Student: A phenylalanine on one of the target's strands is ringed by binder side chains. The target is putative ferrous iron transport protein A from Bdellovibrio: MNLHDMTIKSGQSVEITGFAGEDVLRERLHEMGLRVGSIITILGKAPFGGPLLIRFNTSFLALRKEEASCALVMLK

The starting binder is a nanobody: QLQLVESGGGLVQAGGSMRLSCAASGSISGYIMGWHRQAPGKQRELVAAIGYGIIFYDDSVKGRFTISRDNTKNTVYLQMNSLKVEDTAVYYCARGITSPGGRMYWGQGTQVTVSS

Modelled complex:
Amino acid sequence: MNLHDMTIKSGQSVEITGFAGEDVLRERLHEMGLRVGSIITILGKAPFGGPLLIRFNTSFLALRKEEASCALVMLK
Amino acid sequence: QLQLVESGGGLVQAGGSMRLSCAASGSISGYIMGWHRQAPGKQRELVAAIGYGIIFYDDSVKGRFTISRDNTKNTVYLQMNSLKVEDTAVYYCARGITSPGGRMYWGQGTQVTVSS
Repeated sequence: MNLHDMTIKSGQSVEITGFAGEDVLRERLHEMGLRVGSIITILGKAPFGGPLLIRFNTSFLALRKEEASCALVMLK
Repeated sequence: QLQLVESGGGLVQAGGSMRLSCAASGSISGYIMGWHRQAPGKQRELVAAIGYGIIFYDDSVKGRFTISRDNTKNTVYLQMNSLKVEDTAVYYCARGITSPGGRMYWGQGTQVTVSS
């Protein structure tokens, strides 16, 4: 299950279990600080294909759908 | 380098209201912005965030706090109503990460003290 396709509720937490997809997109996620084992909280999803807003640790960031699709997750 | 400066903090009675402002030295358009707070001996926690048509509130402040922004003034606001002693903390403005290699930017904070 990836972060883009998951049915998501604001405030829900998930754990990153892996990364998939193209190397350049996976590298972008790593450069934003995301790792296997990261616990992230969903802040919201923008409409009309807009970004997914998340929090991890004391950071918050916006992920495009292509980026979110590369993050494999499980519910916490 | 982006700078964020909070203002509007101070002492207020429980049940009162206070409005915080965060002035940015550069554009905030296109960024997620937010407020965090840190009480003595506790971890810094997210209070509210705004960006891309989305507004998020921590459950502890829902219905009492309102985040807003004015991109033309590069300013973010936090309206705090029905304040509780538990809201006492240093409040920090922050700009989130939107690109690879990006970083969080933090203000120096403004003290909010709620007395009973």

What surrounds that ring?

Tutor: It is target F60, met by binder I32, H36, L46, A94 and M104. Nearby, binder I97 pairs its backbone with target F60 and A62. All structures and binding effects here are a prediction model's presumably reasonable guesses, not measurements.

Student: What does F56W do?

Tutor: Binder F56, in CDR2, rests against target L43. The edit is predicted to be advantageous and gives the current lead. Tryptophan keeps L43 and reaches target R55, while binder H36 gains a hydrogen bond to the target's T58 backbone. The broader ring probably covers this patch better.

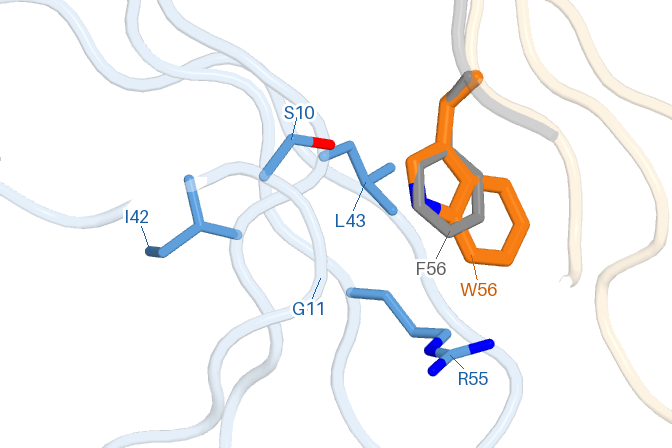
F56W near target L43 and R55, with the old side chain gray, the new one orange and target residues blue. Dashes in these pictures mark polar contacts in a single prediction; a bond that most other predictions lack is treated as absent in the text.

Student: And A94E?

Tutor: Binder A94, in CDR3, touches target F60. Glutamate is predicted to be severely damaging. No reliable binding arrangement emerges, so there are no contacts to read. A larger, charged group probably cannot be buried beside the ring.

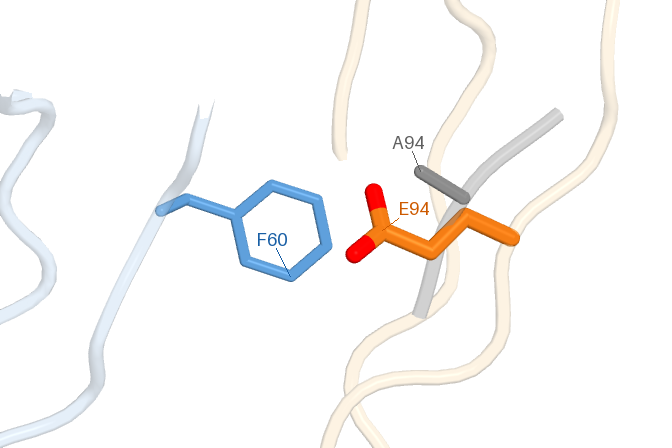
A94E beside target F60.

Student: How about M104Q?

Tutor: Binder M104, in CDR3, lies against target S59 and F60. This edit is predicted to be advantageous and joins the current lead. Glutamine retains those contacts and hydrogen-bonds to the backbone of target T58 and F60. An amide may suit that exposed backbone, although contacts also shift elsewhere.

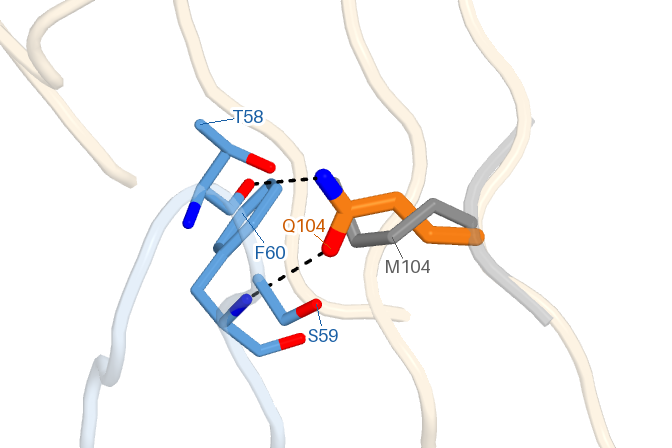
M104Q with target T58, S59 and F60.

Student: What happens with I32P?

Tutor: In CDR1, binder I32 meets target L53 and F60. Proline is predicted to be advantageous, so it is carried forward too. It touches the same residues, while binder L46 regains target F60 and binder Y52 loses target L53. Proline may steady the loop, but the contacts offer no clear explanation.

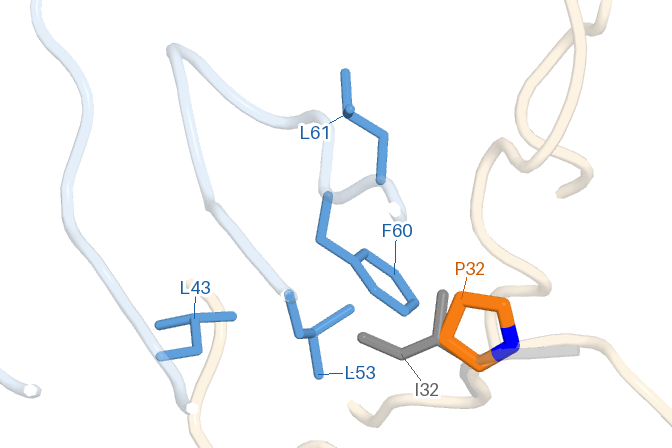
I32P near target L53 and F60.

Student: What if Q104M restores the methionine?

Tutor: Binder Q104 touches target S59 and F60 and bonds to the T58 and F60 backbone. The reversal is predicted to be tolerated, with little change, and the current lead keeps glutamine. Methionine preserves the packing but loses the hydrogen bonds, and binder W106 leaves target T58. Those bonds therefore seem dispensable, at least with binder P32 present.

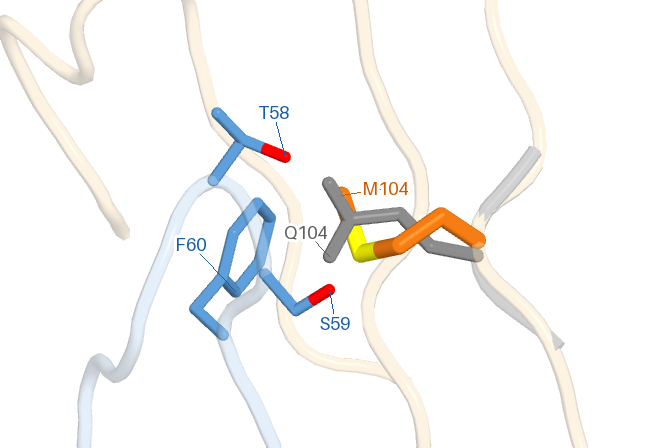
Q104M with target T58, S59 and F60.

Student: How does G96W fare?

Tutor: Binder G96, in CDR3, only grazes target F60. The prediction is that tryptophan is very damaging. It reaches target L43, L53 and F60, but binder P32 loses F60, binder L46 loses target R55, and the bond from binder H36 to target T58 disappears. The bulky ring probably gains its contacts by displacing its neighbours.

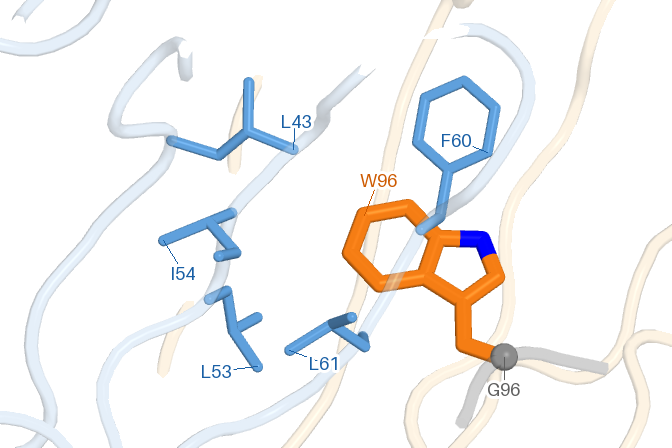
G96W among target L43, L53 and F60.

Student: And W56Q?

Tutor: In the current lead, binder W56 leans on target L43. Glutamine is predicted to be damaging. It still touches L43 and adds a hydrogen bond to its backbone, but binder L46 loses target F60. The new bond apparently cannot replace a broad aromatic surface.

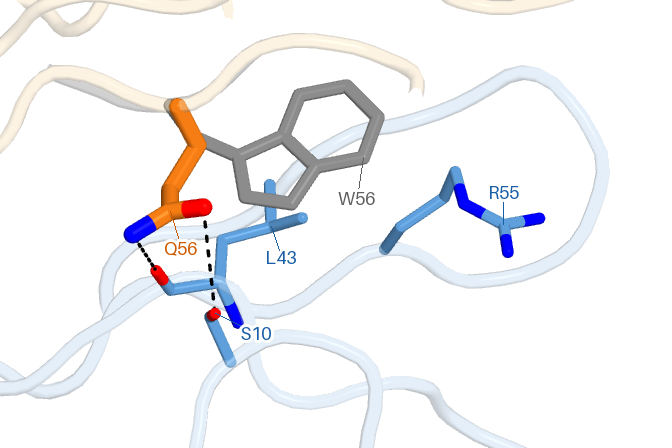
W56Q near target S10, L43 and R55.

Student: What about G34E?

Tutor: Binder G34, in CDR1, makes marginal contact with target F60. This edit is predicted to be severely damaging. The complex has no dependable modelled arrangement, and I would suspect crowding, buried charge or both.

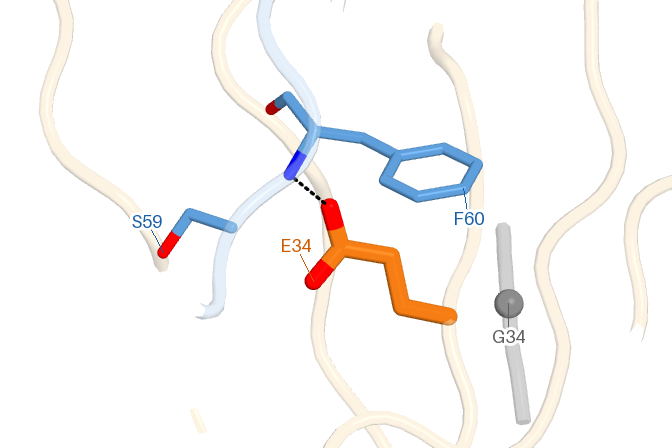
G34E beside target S59 and F60.

Student: What does I97L do?

Tutor: Binder I97, in CDR3, touches target L61 and forms backbone hydrogen bonds with F60 and A62. Leucine is predicted to be tolerated, without a gain, so isoleucine stays. Those interactions persist and leucine adds target M32, while binder P100 loses target R28, among other shifts. Backbone pairing probably matters more here than how the side chain branches.

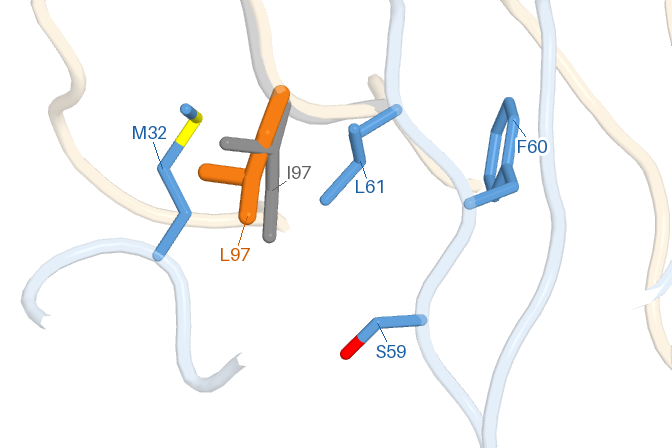
I97L with target M32, F60 and L61.

Student: How does G34M turn out?

Tutor: It replaces the same binder glycine at the edge of target F60. Methionine is predicted to be very damaging. It contacts the ring, but binder A94 and Q104 lose their packing there, and binder H36 loses its bond to target T58. Since charged and uncharged replacements both fare badly, lack of room is the likelier shared cause.

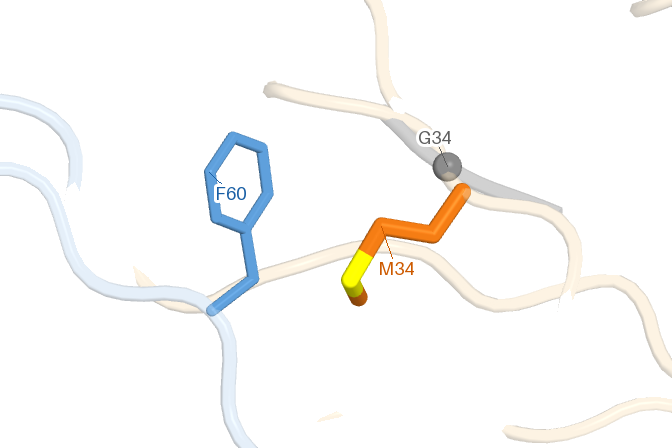
G34M beside target F60.

Student: And next door, M33W?

Tutor: Binder M33, in CDR1, scarcely reaches target F60. Tryptophan is predicted to be tolerated but neutral, and is not kept. Its contact is just as faint and nothing else changes, suggesting that this side chain points largely away from the interface.

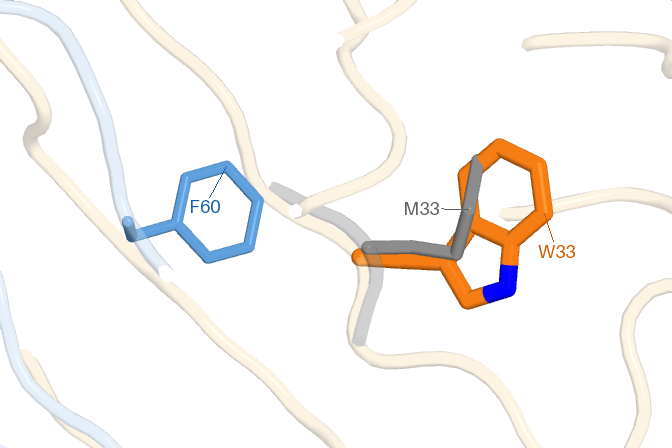
M33W near target F60.

Student: What comes of G101I?

Tutor: Binder G101, in CDR3, brushes E31 on a target helix. The predictions have this edit as tolerated, leaving the current lead unchanged. Isoleucine hardly engages E31 either. Elsewhere, gains such as binder I97 reaching target M32 accompany the loss of binder P100 against target R28. This position probably has room to spare.

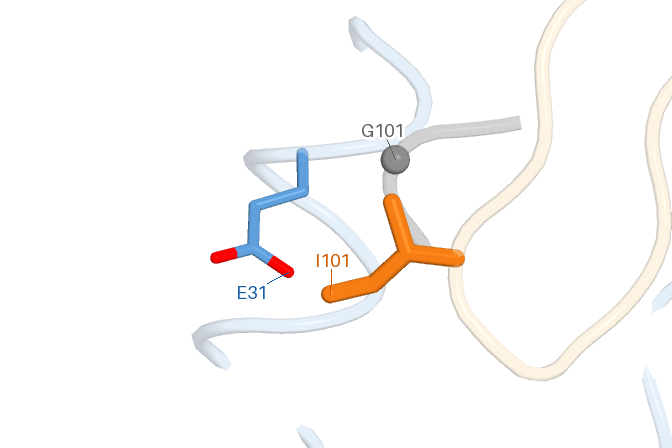
G101I near target E31.

Student: What about R95Y?

Tutor: Binder R95, in CDR3, has only glancing contact with target F60. Tyrosine is predicted to be damaging. It remains peripheral, but binder A94 loses F60, binder Q104 loses its bond to target T58, and binder W106 leaves T58. Binder D58 gains a salt bridge to target R55, apparently too little to compensate. Arginine may support the loop's shape.

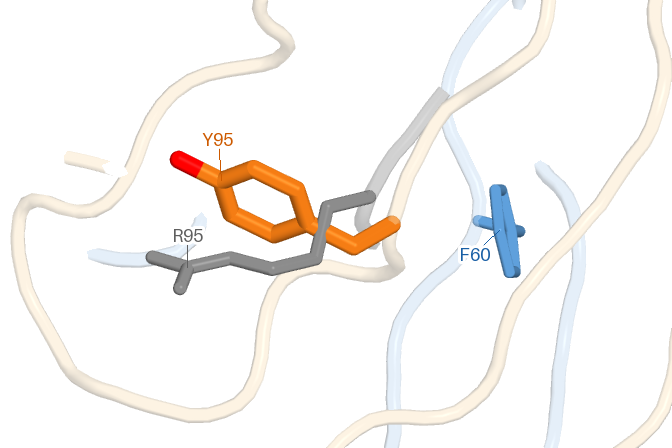
R95Y near target F60.

Student: And R95N?

Tutor: Again the binder arginine starts out just skimming target F60. Asparagine is also predicted to be damaging. The same salt bridge appears and binder A94 again loses F60, while binder Q104 trades its bonds to the target backbone for bonding with target S59. Similar disruption from large and small replacements suggests that arginine helps position CDR3.

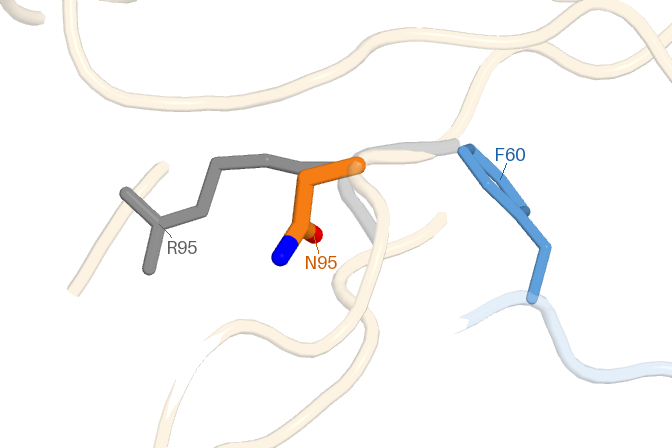
R95N near target F60.

Student: What happens with A94L?

Tutor: Binder A94 sits directly against target F60. Leucine is predicted to be severely damaging. It touches the ring, but binder framework residues H36 and L46 no longer do, and H36 loses its bond to target T58. Taken with glutamate, this suggests a space too tight for a larger side chain, even a hydrophobic one.

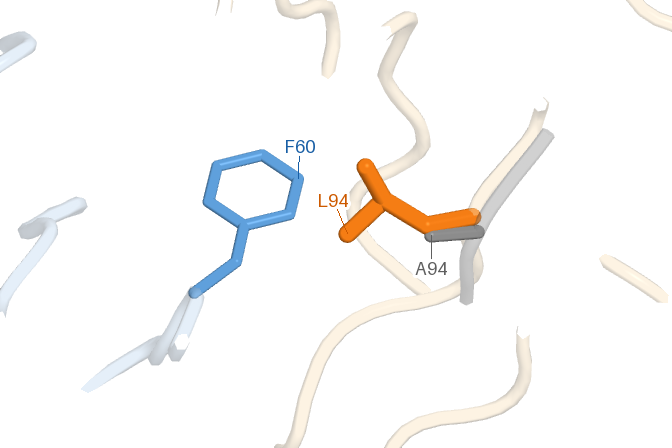
A94L beside target F60.

Student: How about W56L?

Tutor: Binder W56 covers target L43. Leucine here is predicted to be very damaging. It keeps L43, but binder L46 loses target F60, as with glutamine. Hydrophobicity alone seems insufficient, and a large flat ring probably fits best. The contacts do not settle why leucine fares so badly, though it lacks glutamine's hydrogen bond.

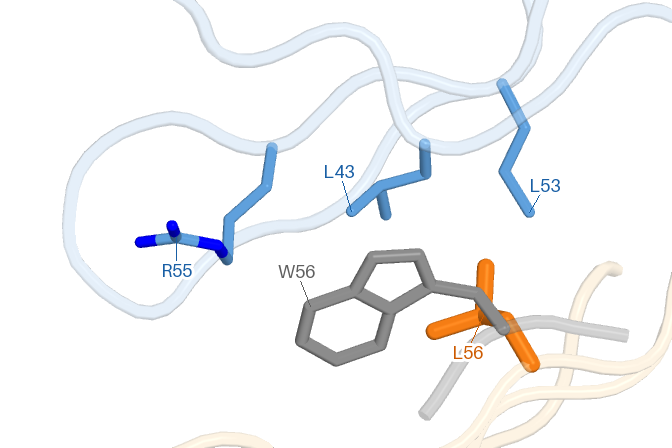
W56L near target L43, L53 and R55.

Student: Which design comes out best overall?

Tutor: The one carrying I32P+F56W+M104Q, which is predicted to be far better than the start and has a confidently modelled interface: QLQLVESGGGLVQAGGSMRLSCAASGSISGYPMGWHRQAPGKQRELVAAIGYGIIWYDDSVKGRFTISRDNTKNTVYLQMNSLKVEDTAVYYCARGITSPGGRQYWGQGTQVTVSS

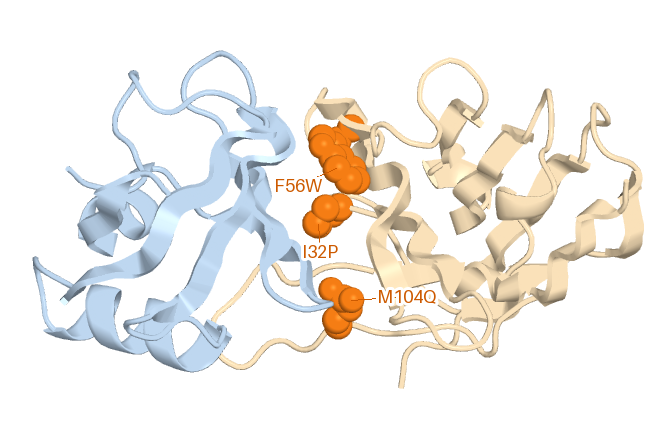
The final complex, with the target pale blue, the binder pale orange and the side chains of I32P+F56W+M104Q as orange spheres.

Student: So what does this target want from a binder?

Tutor: The predictions favor a snug pocket around target F60, lined by binder P32, H36, L46, A94 and Q104. Proline is preferred to isoleucine at binder position 32, and with it present, glutamine and methionine serve about equally at 104. They also favor a broad aromatic at binder 56 over target L43, and a hydrophobic residue such as isoleucine or leucine at binder 97, its backbone paired with the target strand. Binder Y52 and I54 cover the adjoining surface, though no trial tests them.

What the predictions disfavor most is added bulk around F60, charged or not, so binder G34, G96 and A94 are best left small. They also argue against exchanging binder W56 for a smaller side chain, or replacing binder R95, which seems to matter despite hardly touching the target.